# Substitutions in a nanobody against peptidyl-tRNA hydrolase

The starting design is a nanobody that, as modelled, rests its CDR2 and CDR3 loops against a Bacteroidota peptidyl-tRNA hydrolase. All structures and binding effects here are model predictions, and experiments might show something different.

Target sequence: MANNEPKQVLVWRADLRNSNGQKVRTGKIAAQLAHASLGAILNYNLCDYTKLPTPVRQWLEGRFTKICVSVDSEHELLEIYNKAIQTGINVKLIKDAGLTEFNGVPTLTCLCLGPDYPSVIDPITSHLRLL

Starting design: DVQLVESGGGLVHPGGSLRLSCAASGRTFSINTMGWFRQAPGKDREFVAAIDLDVDITYYADSVQGRFTISRDNDKNSVYLQMNSLKPEDTAVYYCAARHGTIGVFKREYYDYWGRGTQVTVSS

A model of the two together, with the target as the first chain:
Amino acid sequence: MANNEPKQVLVWRADLRNSNGQKVRTGKIAAQLAHASLGAILNYNLCDYTKLPTPVRQWLEGRFTKICVSVDSEHELLEIYNKAIQTGINVKLIKDAGLTEFNGVPTLTCLCLGPDYPSVIDPITSHLRLL
Amino acid sequence: DVQLVESGGGLVHPGGSLRLSCAASGRTFSINTMGWFRQAPGKDREFVAAIDLDVDITYYADSVQGRFTISRDNDKNSVYLQMNSLKPEDTAVYYCAARHGTIGVFKREYYDYWGRGTQVTVSS
């Protein structure tokens, strides 16, 4: 259990239901979270590897540690997003086009914070329940 | 590999309105944020507004909140800045800027692509 190991924190909207009123399919959740994790890393200019922030480089060279948590509304998701923006923490927010699961309505589904040290991310996410 | 072209600048009286446009071309699939900065004579280039193109979330400097609106075309790689209730303090060269990612959205050093600028002058 690495005390200072960089991590990504993924935040899913657990309130989401598909067009039939059912829980979003597990494969869709997995694909959305994978998109957020990849999108967060792609926020960096990976062509200039030596200029990446230290925790980002450490994460890329390590185990790709990820923690998944949840929120229960779009409002809560956006609160996390805005706090990350205001404090300068890397974040990728995902909007699904909604074509297969959400009646064609574009839908904010999840986000990824980091990678960064726990001391930077935990103030934003430590109150959230694990997915 | 991304080119940005601004238009719509000009001279306007205080209280007036202008609409700036920025067209992006080239390898635009790699950018996900576009915005506007401005530079008055003798001052540093400062943030005005930005839009995250992936999620359509907008950001504004406090000095323009409620007066300026950033928007985009659904079918074009263009963003717009509607400037209302213009003041002499808004006089500046306005630059379109674009970047990949969202870290440091308010800070000019995180923007990779810049237009050449368009002059906005607010004067009686």
């Amino acid at each position: 259990m690495a005390n200072n190991e960089p991590k990504q924190v993924l935040v899913w909207r657990a309130d989401l239901r598909n067009s039939n009123g059912q829980k979003v399919r597990t494969g869709k959740i997995a694909a959305q979270l994978a998109h957020a994790s990849l999108g967060a890393i792609l926020n960096y200019n990976l062509c200039d590897y030596t200029k990446l922030p230290t925790p980002v480089r450490q994460w890329l060279e390590g185990r790709f540690t990820k923690i998944c948590v949840s929120v229960d509304s779009e409002h809560e998701l956006l609160e996390i997003y805005n706090k990350a923006i205001q404090t300068g923490i890397n974040v990728k927010l995902i909007k699904d086009a909604g074509l297969t699961e959400f009646n064609g309505v574009p839908t904010l589904t999840c986000l990824c914070l980091g990678p960064d040290y726990p001391s930077v991310i935990d103030p934003i996410t430590s109150h959230l329940r694990l997915l | 590999d991304v080119q940005l072209v601004e238009s719509g600048g000009g001279l306007v009286h205080p209280g007036g309105s202008l609409r700036l446009s920025c067209a992006a071309s080239g390898r635009t699939f790699s950018i996900n944020t576009m915005g506007w900065f401005r530079q008055a004579p003798g001052k540093d280039r400062e943030f005005v507004a930005a839009i995250d193109l992936d999620v359509d979330i907008t950001y504004y400097a406090d000095s323009v909140q409620g007066r300026f609106t950033i928007s985009r075309d659904n079918d074009k790689n263009s963003v717009y800045l509607q400037m209302n209730s213009l003041k002499p303090e808004d006089t500046a060269v306005y630059y379109c800027a674009a970047r990949h990612g969202t870290i440091g959205v308010f800070k000019r050093e995180y923007y990779d692509y810049w237009g050449r600028g368009t002059q906005v002058t607010v004067s009686s």

Numbering is sequential along each chain, without an antibody scheme.

In CDR2, D54 and D56 form salt bridges with K92 and K95 on a target strand. Between them, V55 packs against target L93, K95 and L108 and makes a backbone hydrogen bond to K95. The binder's I57 and Y59 lie against Y81 on a target helix.

In CDR3, H100 and T102 hydrogen-bond to the backbones of target L42 and V91, respectively. I103 rests on target N90, and F106 on target I85.

Each trial is compared with the parent sequence, the best design so far.

## Trial 1: T102G

What happens when this CDR3 threonine becomes glycine?

Prediction: T102G scores below the parent. The hydrogen bond to the target's V91 backbone disappears, and glycine only grazes target N43. The threonine hydroxyl probably helps anchor the loop.

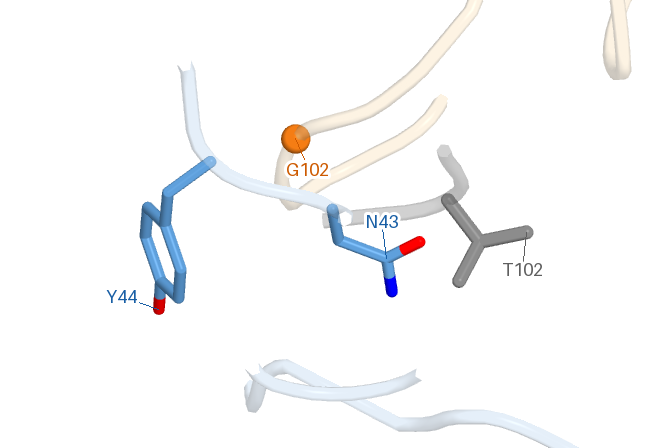
T102G near target N43 and Y44, with the old binder laid onto the new pose, the old side chain gray, the new residue orange and target residues blue. Dashes in these pictures mark polar contacts in a single prediction; the description keeps to bonds found in a majority of the models.

## Trial 2: D54N

How does a neutral amide fare in place of this CDR2 acid?

Prediction: D54N is expected to reduce affinity sharply. The model no longer places the binder reliably. Asparagine keeps aspartate's size but cannot form the salt bridge with target K92, suggesting that charge matters.

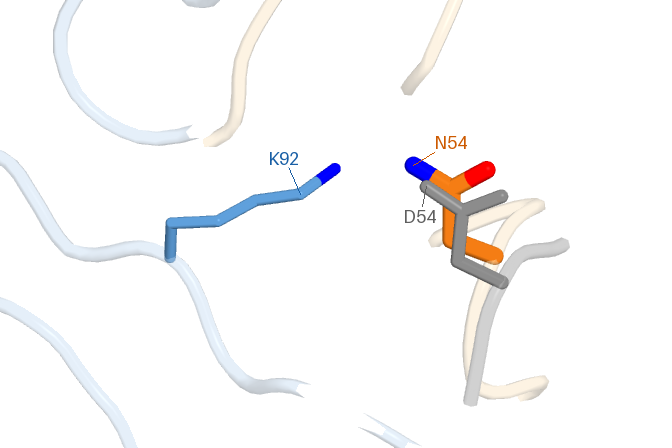
D54N beside target K92.

## Trial 3: D52G

What follows from removing this CDR2 side chain?

Prediction: D52G is far less likely to bind, by the model. No dependable pose emerges. D52 only brushes target Y81, so its contacts do not explain the loss; it may support the loop's shape.

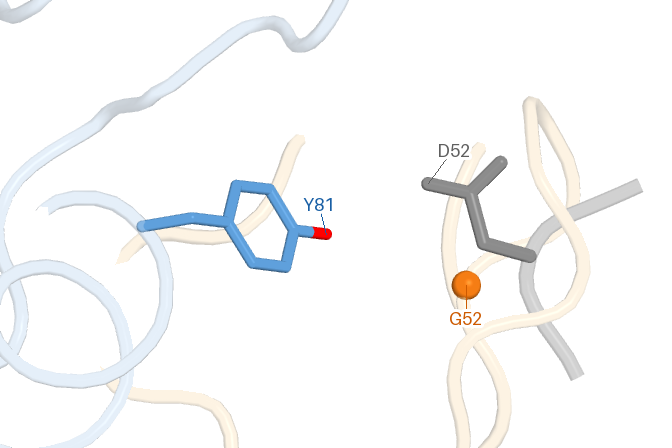
D52G beside target Y81.

## Trial 4: V55A

What does a smaller hydrophobic residue do here in CDR2?

Prediction: V55A is predicted to be strongly deleterious. The pose becomes uncertain. Alanine can still make backbone hydrogen bonds, so the likelier loss is valine's packing against target L93, K95 and L108.

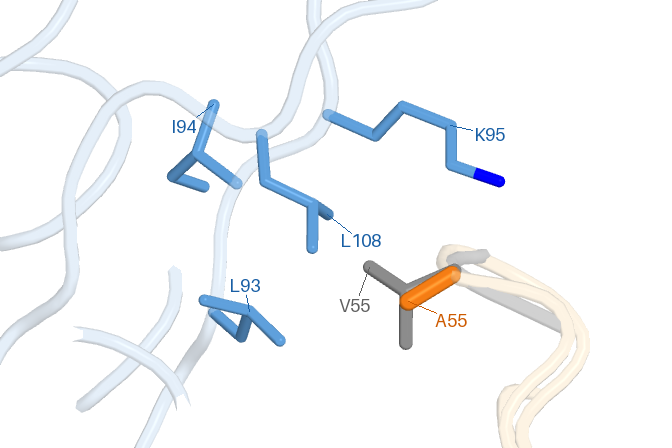
V55A laid onto the earlier design's pose, with target L93, I94, K95 and L108.

## Trial 5: D54W + G101L

How does added hydrophobic bulk in both loops fare?

Prediction: The pair scores far below the parent. The model finds no settled arrangement. Tryptophan removes the charge facing target K92, while leucine enlarges a position that only skims target N43. Either could be responsible.

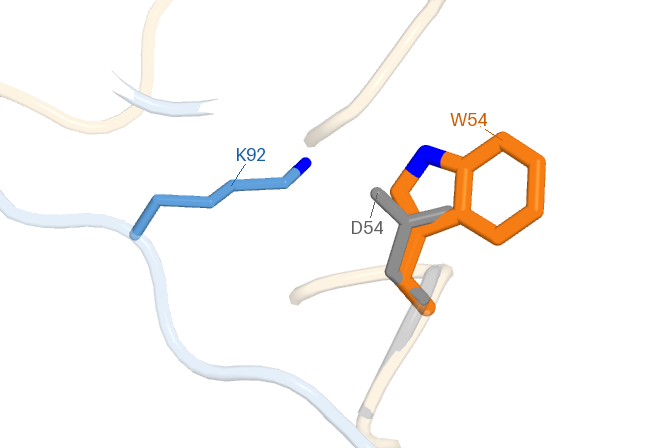
D54W beside target K92.

## Trial 6: T102F

What happens with an aromatic ring at this CDR3 position?

Prediction: With T102F, the modelled interface deteriorates. F102 packs against target Y44 and bonds backbone to backbone with N43, while binder V105 and F106 gain contacts with target I85 and Q86, respectively. These apparently fail to make up for the hydrogen bond to target V91, which glycine also loses.

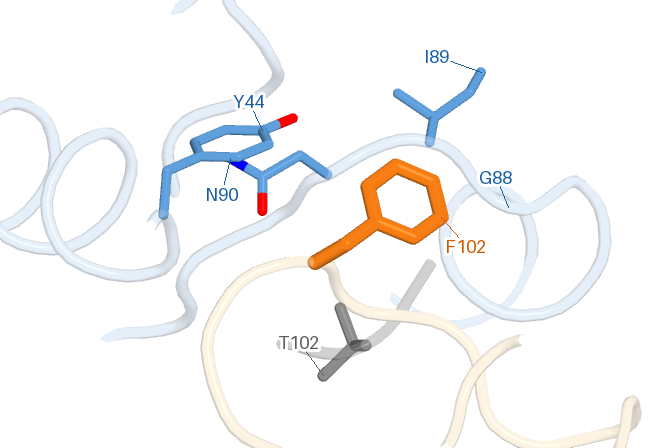
T102F with target Y44, G88, I89 and N90, the old binder laid onto the new pose.

## Trial 7: V55K + I103E

What if a hydrophobic residue in each loop becomes charged?

Prediction: The pair is expected to reduce affinity greatly. Its placement is unreliable. Lysine brings positive charge near target K95 where valine packed, and glutamate replaces the isoleucine resting on target N90. Their effects cannot be separated.

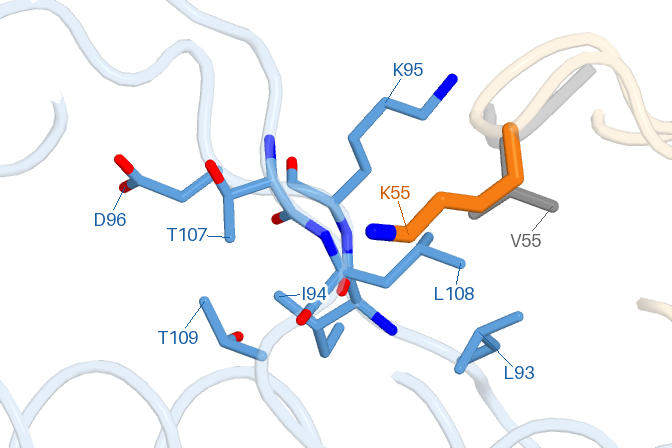
V55K laid onto the earlier design's pose, with target L93 through D96 and T107 through T109.

## Trial 8: Y59A

What does trimming this CDR2 tyrosine to alanine do?

Prediction: Y59A scores below the parent. Tyrosine hydrogen-bonds to target Y81 and packs against Y81 and I85, whereas alanine just reaches I85. New contacts from binder V105 and F106 to the same helix apparently do not compensate.

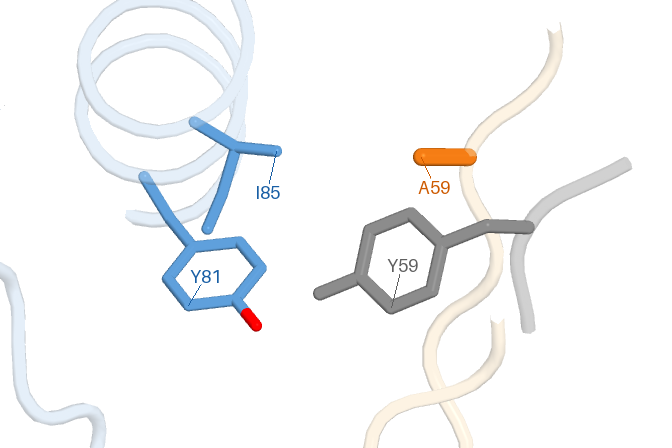
Y59A beside target Y81 and I85.

## Trial 9: D56L + F106Y

How do a leucine in CDR2 and an extra hydroxyl in CDR3 fare together?

Prediction: This variant is much less likely to bind, by the model. It has no trustworthy pose. Leucine cannot keep the salt bridge to target K95, and tyrosine adds polarity near hydrophobic target I85. The lost charge is a plausible but unisolated cause.

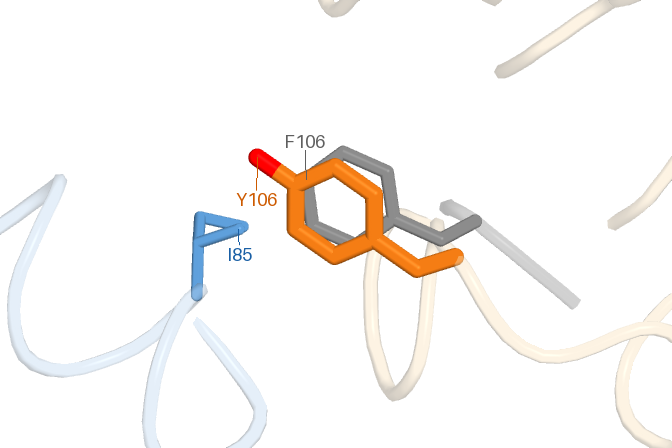
F106Y beside target I85.

## Trial 10: D54Q

What about a longer amide at this CDR2 position?

Prediction: D54Q is predicted to be deleterious. The drop is smaller than with asparagine, though the pose is again unresolved. Neither amide supplies the negative charge that target K92 seems to favor.

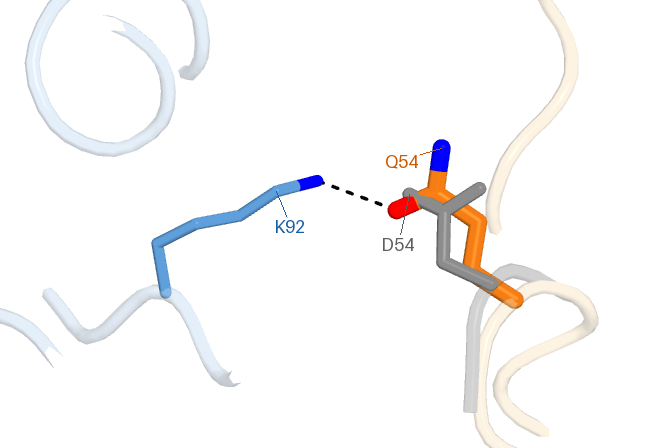
D54Q beside target K92.

## Trial 11: G101R

What happens when this CDR3 glycine becomes arginine?

Prediction: G101R scores far below the parent. The model cannot settle on a placement. Glycine's faint contact with target N43 explains little, but the loop may need its compactness or unusual backbone freedom.

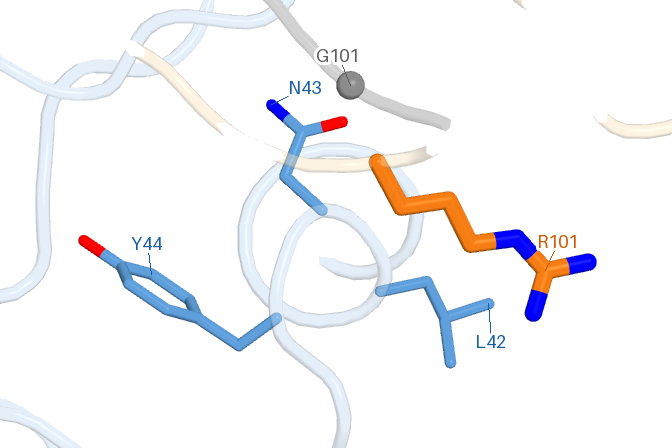
G101R with target L42, N43 and Y44.

## Trial 12: D56M + G101S

How does methionine in CDR2 combine with serine in CDR3?

Prediction: The pair is expected to reduce affinity steeply. The pose is in doubt. Methionine removes the charge paired with target K95, and serine adds a small side chain near target N43. Either or both may matter.

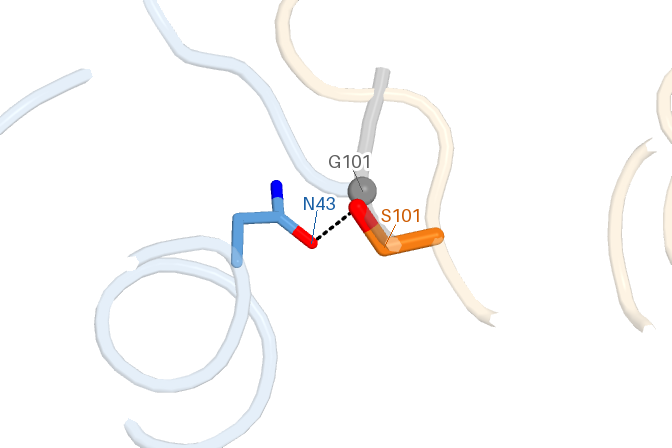
G101S beside target N43.

## Trial 13: H100R

What does arginine do in place of this CDR3 histidine?

Prediction: H100R is expected to enhance affinity greatly. Arginine keeps the hydrogen bond to the target's L42 backbone and the packing on N43, but no longer packs on L42. Binder T102 gains packing against target V91. A longer, flexible donor may reach the backbone while letting CDR3 seat better. This variant becomes the parent sequence.

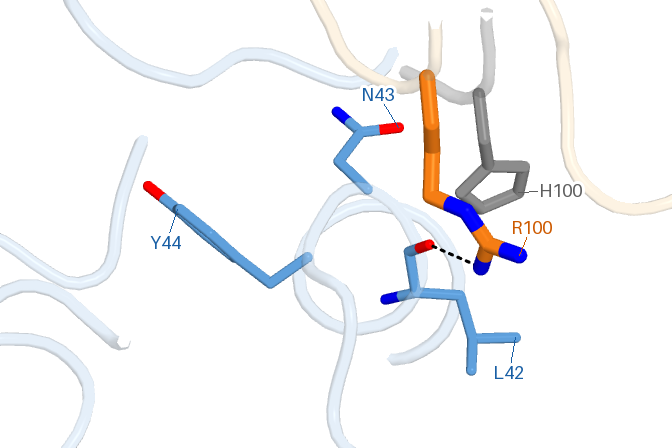
H100R with target L42, N43 and Y44.

## Trial 14: F106L

What if this CDR3 ring becomes an aliphatic side chain?

Prediction: F106L is predicted to be roughly neutral. In this parent, F106 only grazes target I85, and leucine makes no lasting contact, so there seems little to lose. The parent keeps F106.

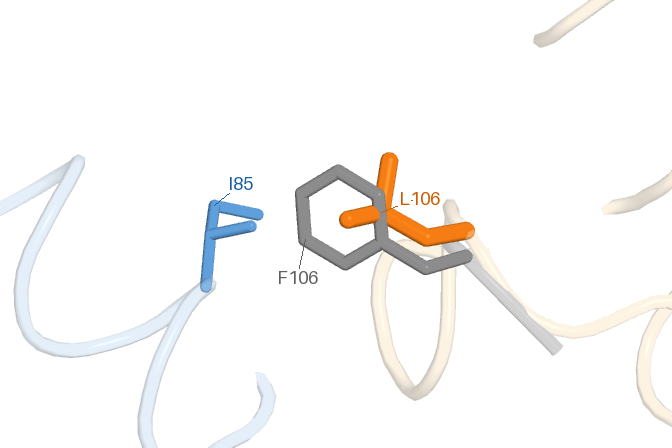
F106L beside target I85.

## Trial 15: I57M + I103Q

What follows from replacing an isoleucine in each loop?

Prediction: The modelled interface improves. M57 keeps the packing on target Y81 and also reaches L78. Where I103 packed on target Y44 and N90, Q103 hydrogen-bonds to Y44 and the G88 backbone and packs against I89 and N90. Binder T102 loses its packing on target V91.

Methionine's reach plausibly suits the hydrophobic helix face, and glutamine's amide the polar loop groups, but neither can take the credit alone. Both join the parent sequence.

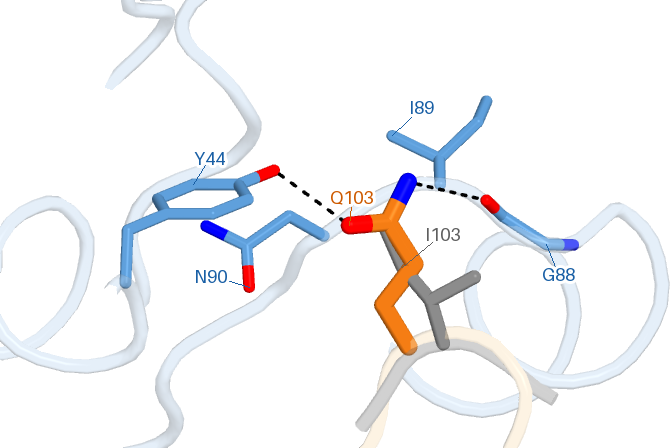
I103Q with target Y44, G88, I89 and N90.

## Trial 16: Y59N

How does a small polar residue fare at this CDR2 position?

Prediction: Y59N scores above the parent. Asparagine gives up tyrosine's hydrogen bond to target Y81 and its packing on Y81 and I85, only brushing I85 and Q86. The contacts do not explain the gain. Alanine scored lower in an earlier parent, so polarity or the intervening substitutions may matter. N59 is carried forward.

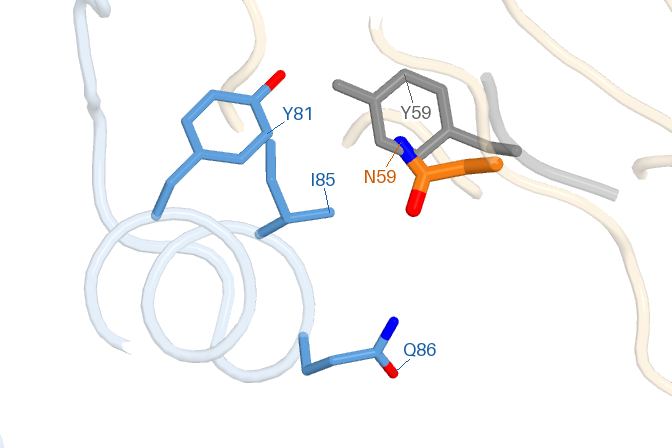
Y59N with target Y81, I85 and Q86.

## Trial 17: D52G

What does this CDR2 substitution do in the updated parent?

Prediction: D52G is again predicted to be strongly deleterious. The binder's position becomes uncertain, although D52 still makes only glancing contact with target Y81. The repeat fits a structural role within the loop.

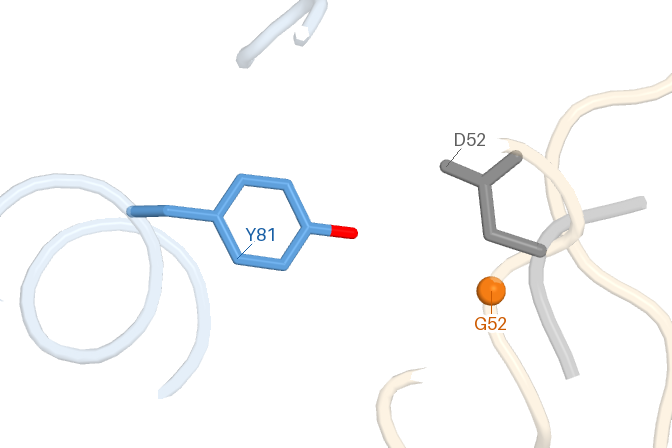
D52G beside target Y81.

## What this target wants from a binder

The best design carries I57M + Y59N + H100R + I103Q. It scores far above the start, and its interface is confidently modelled.

Final design: DVQLVESGGGLVHPGGSLRLSCAASGRTFSINTMGWFRQAPGKDREFVAAIDLDVDMTNYADSVQGRFTISRDNDKNSVYLQMNSLKPEDTAVYYCAARRGTQGVFKREYYDYWGRGTQVTVSS

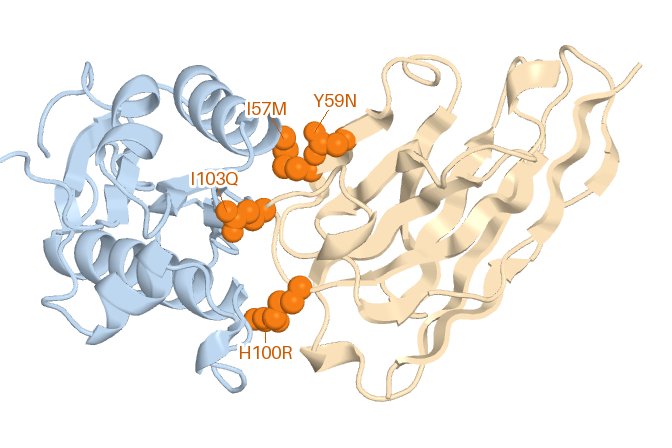
The final complex, with the target pale blue, the binder pale orange and side chains that differ from the start shown as orange spheres.

Along the target strand, the predictions favor acids at binder positions 54 and 56, facing K92 and K95, with valine between them packing on L93. The evidence for D56 is weaker, since it changes only in pairs.

In CDR3, they favor hydrogen-bonding side chains: R100 to the target's L42 backbone, T102 to its V91 backbone, and Q103 to Y44 and the G88 backbone. Q103 is supported only together with M57, a flexible hydrophobic residue against target L78 and Y81.

Near target I85 and Q86, asparagine is favored at binder position 59. F106 packs on both in the final model, though leucine scores about the same in an earlier parent.

The predictions argue against neutralizing the CDR2 acids, shrinking V55, or trading T102 for glycine or phenylalanine. They also favor keeping D52 and G101, which hardly contact the target yet may hold the loops in shape.